Scientist: Which surface of this bacterial GIY-YIG domain-containing protein does our minibinder cover?

Target: MFYVYILKSKKDGLCYIGSTNDLKNRFKEHNNGSVFSTKARRPFELIYYEAYKSDHDARKREKNLKLRSKAFAQLKQRIYESLQ

Starting binder: QEPEEPGDVELDDEAVDRVYASMQEIVSDLFAKVKDPDLRAKGLYLILQAYKRRIRKNYSSDPGLAASYAQAHMNAIDTIADEKEEEEEEEAQ

The predicted pose of the binder on its target:
């Protein structure tokens, strides 16, 4: 399974959106400083994830959530409480 | 007596694409000049903070729009950085 996930930075309040085949390990990596692109934004809270059978489908969803405004806006309506 | 409610303003895709193009130039320049992963991480964070301050100043009367631009900058920076890392990993094979 391939996961698309959303972390919320407690330092800046903004989201990080990514995809992985090992969500538990990837979340630990973001918080222990092993991910250079997010190291300075720690700590993170895992607030949402989706699972896909296809890596291609997961990567496409990740890109849409990052770069297509309607995709993220619709998701924010569904997870409003998690984003507070 | 609701608190001030800056609703997130959805940027259109053209605005998101302009942000992405702008960040691609800046992040690519950083990666061309800096090879150390820890310094790259610091550089990416500093770029984000500089643009967050600029956005907050430019949209001080519209916090919802400012939040949307800040998130778009973050998303673009993260996407570009991940793509650059993948390209460098492929070249190192």
């Amino acid at each position: 399974m391939f996961y698309v996930y959303i972390l919320k930075s407690k330092k800046d309040g903004l989201c990080y959106i990514g995809s992985t085949n090992d969500l538990k390990n990837r979340f630990k990596e973001h918080n222990n400083g092993s991910v250079f692109s997010t190291k300075a934004r720690r700590p993170f809270e895992l607030i949402y994830y989706e699972a896909y059978k296809s890596d291609h489908d997961a990567r496409k969803r990740e890109k849409n959530l990052k770069l297509r405004s309607k995709a993220f806006a619709q998701l924010k309506q569904r997870i409003y409480e998690s984003l507070q | 007596q609701e608190p001030e409610e800056p609703g997130d303003v959805e940027l259109d895709d053209e605005a998101v694409d302009r942000v992405y193009a702008s960040m691609q130039e800046i992040v690519s320049d950083l990666f061309a000049k800096v090879k150390d992963p820890d310094l790259r991480a610091k550089g990416l964070y500093l770029i984000l903070q500089a643009y967050k301050r600029r956005i907050r100043k430019n949209y001080s009367s519209d916090p919802g729009l400012a939040a949307s631009y800040a998130q778009a900058h973050m998303n673009a920076i993260d996407t570009i950085a991940d793509e650059k890392e993948e390209e460098e990993e492929e070249e190192a094979q």

Colleague: It covers the target's strand around Leu14 and Cys15 and helical stretches around Phe36 and Lys66. All structures and outcomes here are computed, not measured. The starting binder is our first reference.

Scientist: How would Asp13Trp/Thr79Asn change its engagement with the target?

Colleague: It weakens predicted engagement. In helix 1, Asp13 forms a salt bridge with target Arg68 and a hydrogen bond to target Ser69's backbone, whereas tryptophan just rests against Ser69. In helix 3, Asn79 hydrogen-bonds to target Lys63, which threonine packs against. Binder Asp17 also loses its bridge to Arg68, so lost charge pairing may contribute.

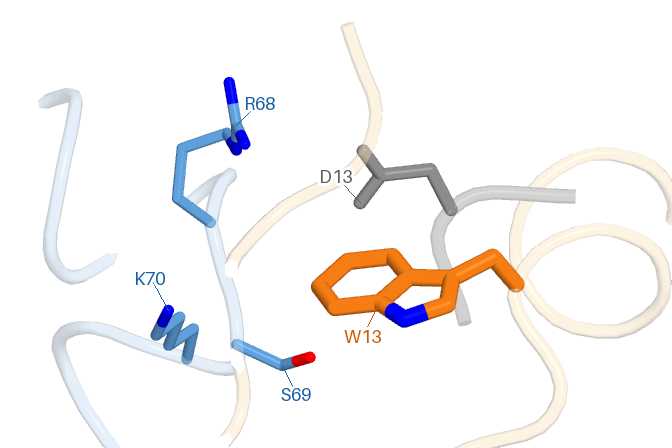
Asp13Trp near target Arg68 and Ser69, with the old binder overlaid on the new pose; old side chains are gray, new ones orange and target residues blue. Here and below, any dashes link polar atoms that lie close in one sampled model; some don't hold up in repeat predictions, and the text doesn't count them.

Scientist: Imagine a version differing only by Ala41Ser/Asn75Phe. How would its affinity compare?

Colleague: Its predicted affinity is higher, making it the reference. In helix 2, serine replaces packing against target Phe36 with hydrogen bonds to the backbone of Phe36 and Ala40. In helix 3, position 75 gives up a hydrogen bond to target Lys66's backbone, but its ring nestles among target Cys15, Ile17, Lys66 and Phe72, a largely nonpolar patch. Either swap could help.

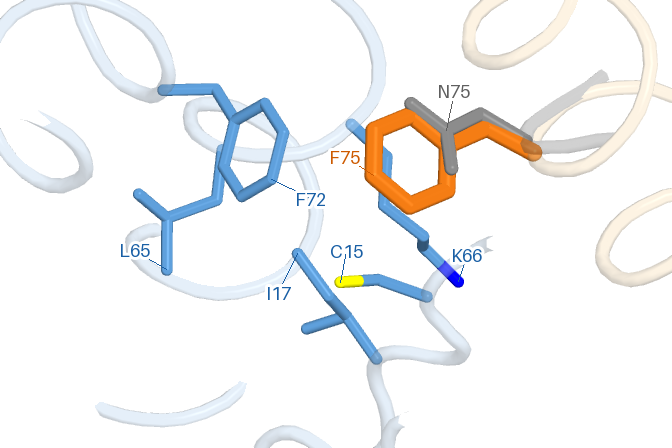
Asn75Phe among target Cys15, Ile17, Lys66 and Phe72.

Scientist: Does the Gly7Ala/Met74Glu variant bind more tightly than that reference?

Colleague: No, about as tightly in the prediction, so we keep neither swap. Loop residue Gly7 only grazes the target, and alanine makes no lasting contact. In helix 3, glutamate preserves methionine's packing against target Leu14 and Arg41 and adds a salt bridge to Arg41. Binder Asp78 loses its own bridge to that arginine, which may cancel the benefit.

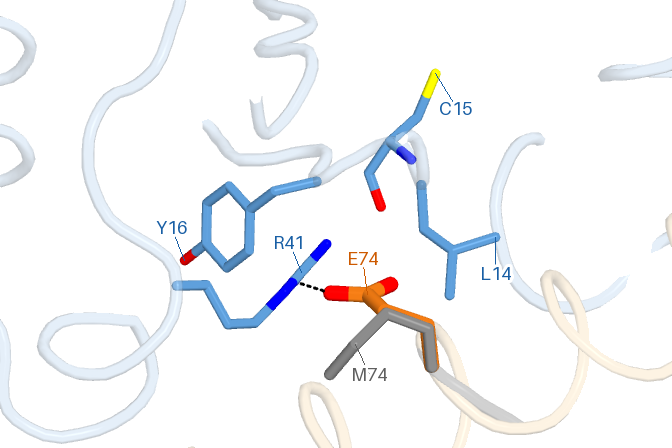
Met74Glu beside target Leu14 and Arg41.

Scientist: Does Tyr45Ser gain or lose affinity?

Colleague: Neither; predicted affinity is conserved, and tyrosine stays. From helix 2, its ring lies against target Lys11, Ala40 and Arg41, while serine scarcely reaches Ala40. The contacts don't explain why that loss costs so little.

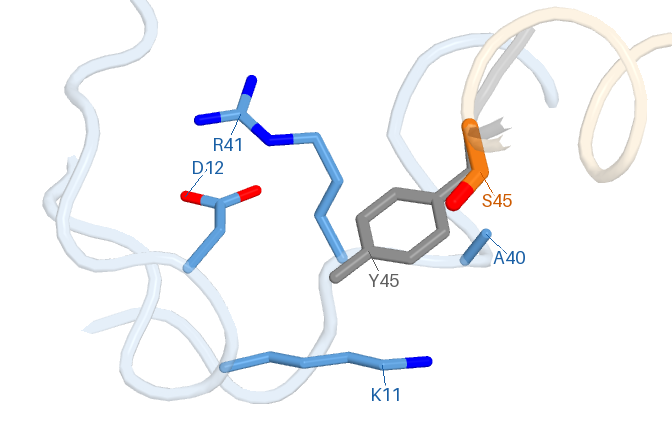
Tyr45Ser near target Lys11, Ala40 and Arg41.

Scientist: Suppose I introduce Ala72Gln. What happens to binding?

Colleague: Predicted binding increases, and this becomes the reference. Alanine in helix 3 has no stable contact, but the longer glutamine hydrogen-bonds to target Lys66's backbone. That bond probably accounts for the gain, even though binder Asp13 loses its salt bridge to target Arg68.

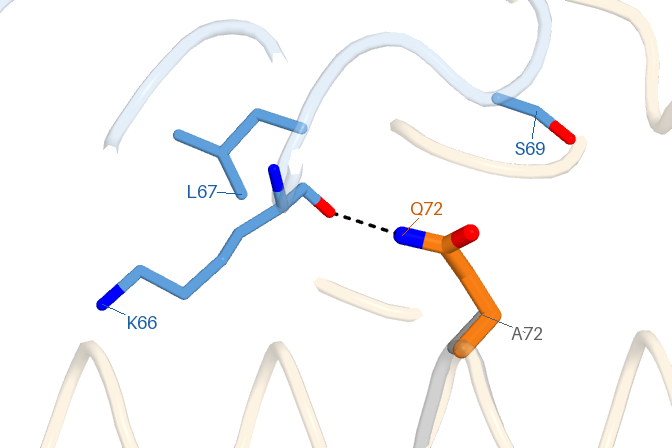
Ala72Gln near target Lys66, Leu67 and Ser69.

Scientist: How would Leu48Lys change engagement?

Colleague: It weakens modelled engagement. Leucine in helix 2 makes a hydrophobic contact with target Leu14. Lysine instead hydrogen-bonds to target Ser37's backbone and lies against target Arg41, bringing positive charges together. Repulsion and lost packing probably outweigh the new bond.

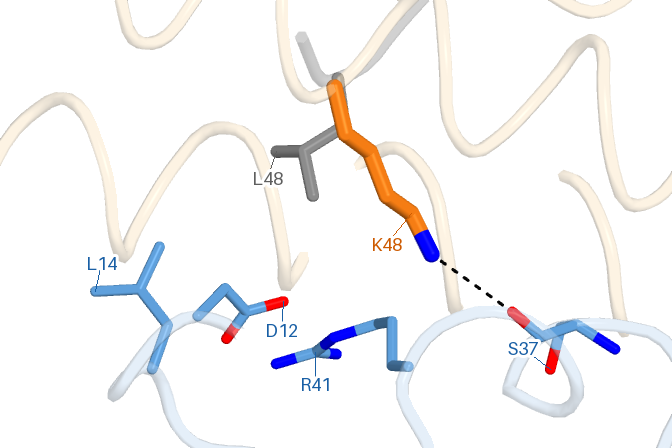
Leu48Lys near target Leu14, Ser37 and Arg41.

Scientist: With only Phe75Asn, how would affinity compare?

Colleague: Predicted affinity is lower. Asparagine recovers the hydrogen bond to target Lys66's backbone but abandons target Cys15, Ile17 and Phe72. This isolates position 75, suggesting that covering the nonpolar patch is worth more than that bond.

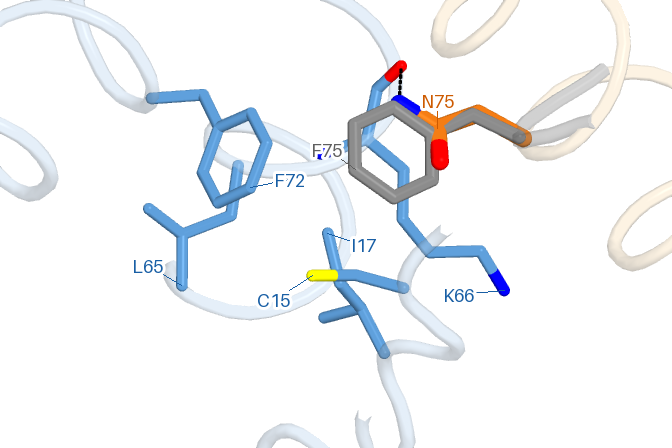
Phe75Asn among target Cys15, Ile17, Lys66 and Phe72.

Scientist: Does Gly7Ala/Phe75Leu bind more tightly than the reference?

Colleague: No, it is predicted to bind about as tightly, so the reference stands. Ala7 loses glycine's faint touch on target Lys76. Leucine lets go of target Cys15 and Lys66 but still meets Ile17 and Phe72, suggesting that hydrophobic contact with those residues matters more than an aromatic ring.

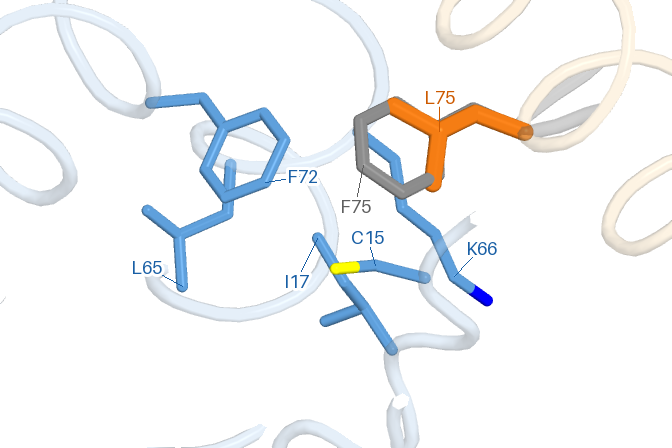
Phe75Leu near target Ile17 and Phe72.

Scientist: Does Asp82Phe gain or lose affinity?

Colleague: It loses predicted affinity. Aspartate in helix 3 hydrogen-bonds to target Tyr16 and Ser37. Phenylalanine cannot replace those bonds and finds no lasting contact, so this spot appears to need a polar partner.

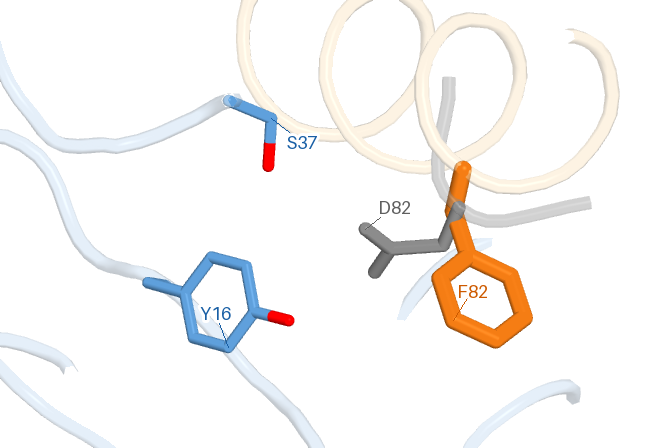
Asp82Phe near target Tyr16 and Ser37.

Scientist: What happens if I introduce Phe75Glu/Asp78Val?

Colleague: Predicted binding decreases sharply. Glu75 hydrogen-bonds to target Ile17's backbone but loses target Cys15 and Phe72, and puts a charge on a nonpolar patch. Along the same helix, Val78 keeps aspartate's contact with target Tyr16 and adds Thr38, but forfeits the salt bridge to target Arg41. Both changes could be costly.

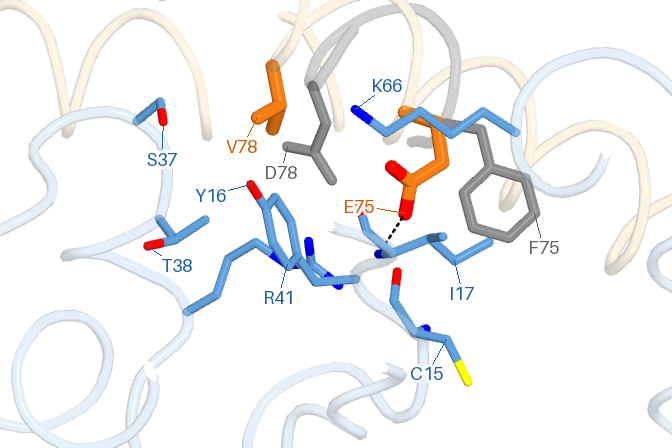
Phe75Glu/Asp78Val near target Tyr16, Ile17, Thr38 and Arg41.

Scientist: How would Phe75Trp/Asp78Gln change engagement?

Colleague: It weakens predicted engagement. Tryptophan keeps phenylalanine's partners and adds a hydrogen bond to target Cys15's backbone. Gln78 hydrogen-bonds to target Ser37 but lacks the bridge to target Arg41. That missing bridge or the bulkier ring might be responsible; this variant cannot separate them.

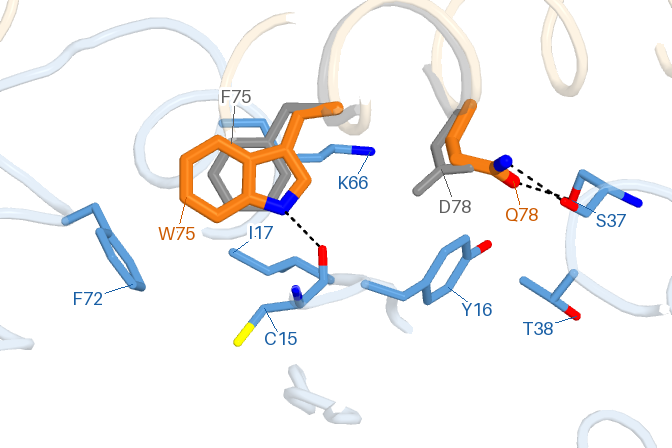
Phe75Trp/Asp78Gln near target Cys15, Ile17, Ser37 and Phe72.

Scientist: Imagine Pro6Ala alone. How would affinity compare?

Colleague: Predicted affinity is comparable, and proline stays. It sits in the binder's opening loop, just brushing target Lys76 and Tyr80. Alanine makes no persistent contact, but there seems little to lose.

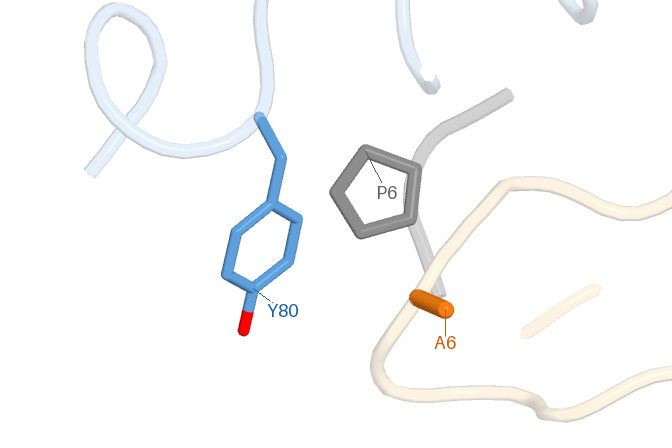
Pro6Ala near target Tyr80, with the old binder overlaid on the new pose.

Scientist: Does Phe75Gln/Glu91Asp bind more tightly?

Colleague: No, less tightly in the prediction. Of the ring's target partners, glutamine retains only Ile17, and the binder shifts position. Residue 91, late in helix 3, has no regular contact in either form, so the uncovered nonpolar patch is the likelier cause.

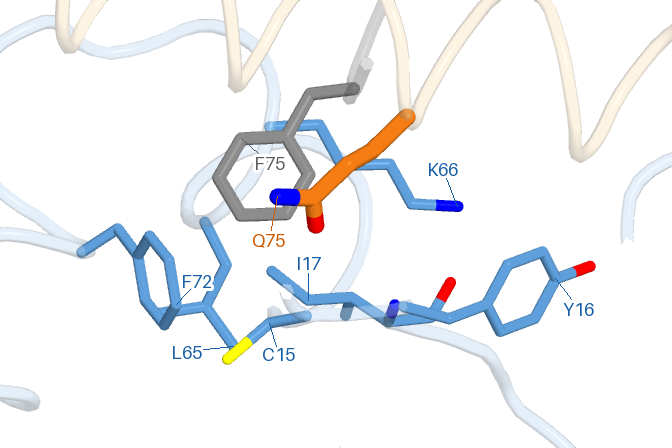
Phe75Gln near target Cys15, Ile17, Lys66 and Phe72.

Scientist: Does Asp82Glu gain or lose affinity?

Colleague: It gains predicted affinity and becomes the reference. Glutamate keeps the hydrogen bond to target Tyr16 and now packs against it too, while losing the bond to target Ser37. Binder Asp8 also gains a salt bridge to target Lys76. The longer reach may suit Tyr16 enough to offset approaching the negative target Glu62.

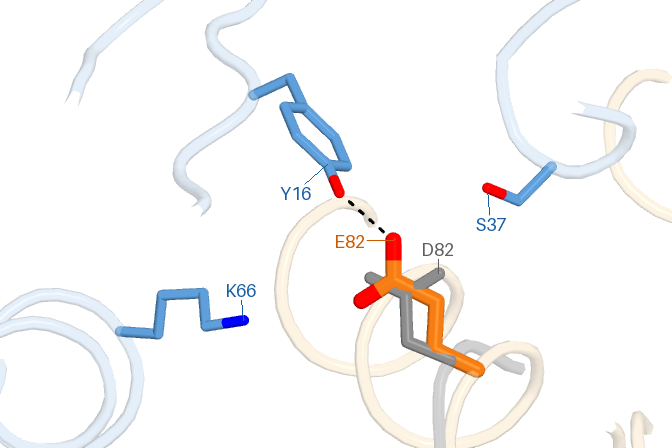
Asp82Glu near target Tyr16, Ser37 and Lys66.

Scientist: What happens to binding with Asp38Glu/Arg40Tyr?

Colleague: Predicted binding decreases. In helix 2, Glu38 preserves aspartate's salt bridge to target Lys39, but Tyr40 loses arginine's packing against target Phe36. Binder Phe31 and Glu85 also leave that ring, although binder Pro37 reaches it. Poorer coverage of Phe36 is a plausible cause.

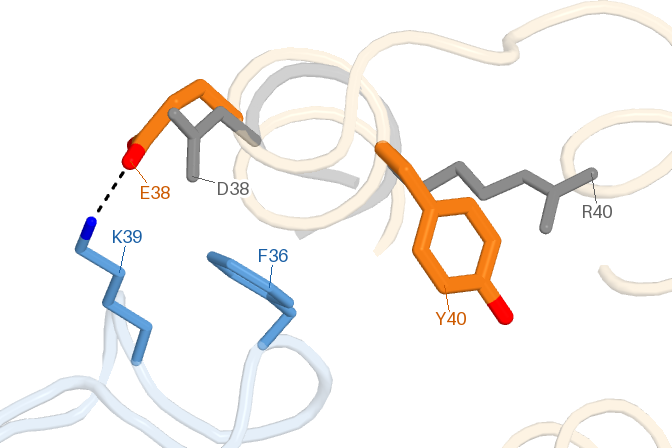
Asp38Glu/Arg40Tyr near target Phe36 and Lys39.

Scientist: How would Glu10Pro/Lys52Arg change engagement?

Colleague: It strengthens predicted engagement, giving us a new reference. Pro10 keeps glutamate's contacts with target Ser69 and Lys70, adds target Ala73, and may stiffen the binder's loop. In helix 2, Arg52 lies against target Leu14 as lysine does, and adds a hydrogen bond to target Asp12's backbone. Neither swap can take sole credit.

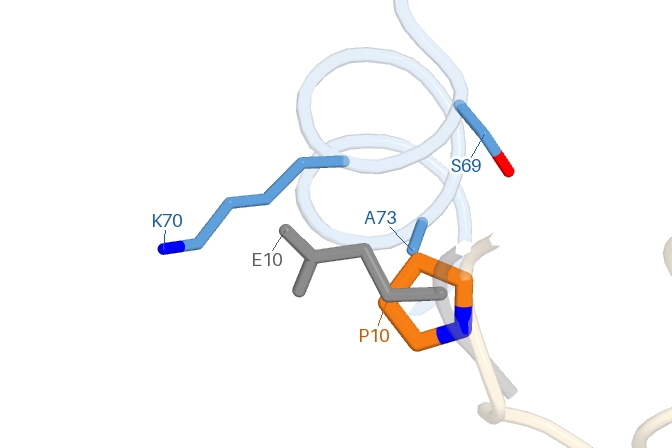
Glu10Pro beside target Ser69, Lys70 and Ala73.

Scientist: How would affinity compare with Arg52Gln/Phe75Asn?

Colleague: Predicted affinity is lower. Gln52 loses the bond to target Asp12 and hardly reaches target Leu14. Asn75 again trades target Ile17 and Phe72 for a bond to Lys66's backbone. That swap is unfavorable alone in the earlier variant, so glutamine's share is uncertain.

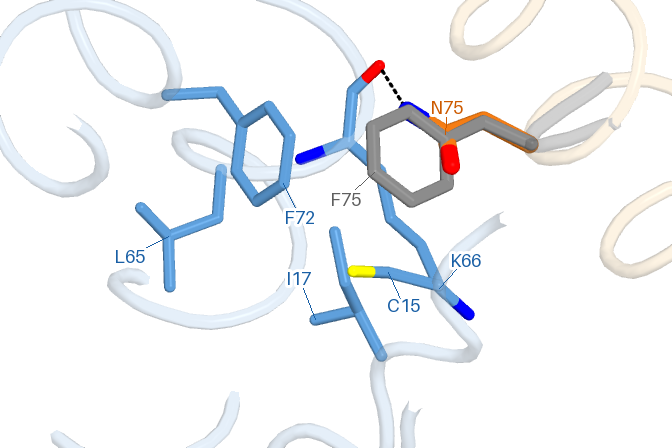
Phe75Asn near target Ile17, Lys66 and Phe72.

Scientist: Does Glu85Arg bind more tightly?

Colleague: No, about as tightly in the model, so glutamate stays. Both side chains reach from helix 3 to lie against target Phe36, suggesting that charge matters little here.

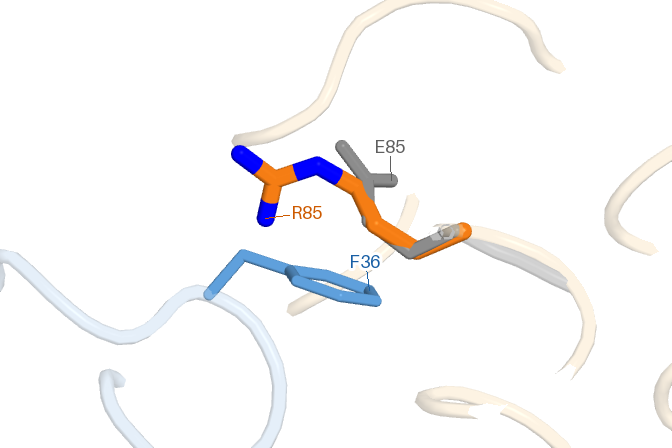
Glu85Arg beside target Phe36.

Scientist: Does Glu4Leu/Tyr20Leu gain or lose affinity?

Colleague: Neither; predicted affinity is conserved, and the reference stands. In the opening loop, Leu4 meets target Gln77 where glutamate has no stable contact. In helix 1, tyrosine and leucine both merely skim target Leu67. Both positions appear peripheral.

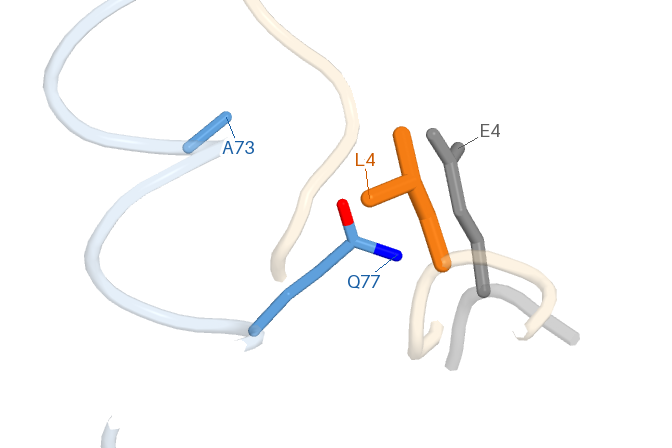
Glu4Leu near target Ala73 and Gln77.

Scientist: Which design comes out best overall?

Colleague: The one carrying Glu10Pro/Ala41Ser/Lys52Arg/Ala72Gln/Asn75Phe/Asp82Glu. It is predicted to bind far better than the start, with a confidently modelled interface.

Final binder: QEPEEPGDVPLDDEAVDRVYASMQEIVSDLFAKVKDPDLRSKGLYLILQAYRRRIRKNYSSDPGLAASYAQQHMFAIDTIAEEKEEEEEEEAQ

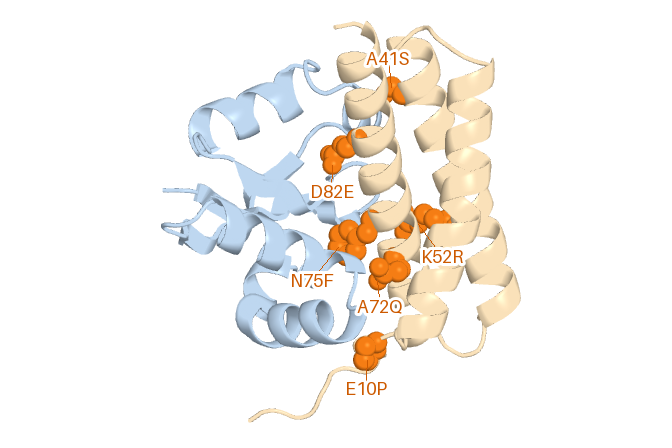
The final complex, with the target pale blue, the binder pale orange and side chains that differ from the start as orange spheres.

Scientist: So what does this target want from a binder?

Colleague: The predictions favor a hydrophobic side chain at binder position 75, phenylalanine or perhaps leucine, against target Ile17 and Phe72, and leucine at 48 against target Leu14. Around those, they favor hydrogen-bonding side chains with enough reach: glutamine at 72 for target Lys66's backbone and glutamate at 82 for target Tyr16. Binder Pro10, Ser41 and Arg52 come from favorable pairs, and Asp78 and Arg40 seem worth keeping, though none is tested alone. Binder positions 6, 45 and 85 look tolerant. The predictions argue against polar or charged replacements at 75, lysine at 48 beside target Arg41, and a ring at 82 that cannot hydrogen-bond.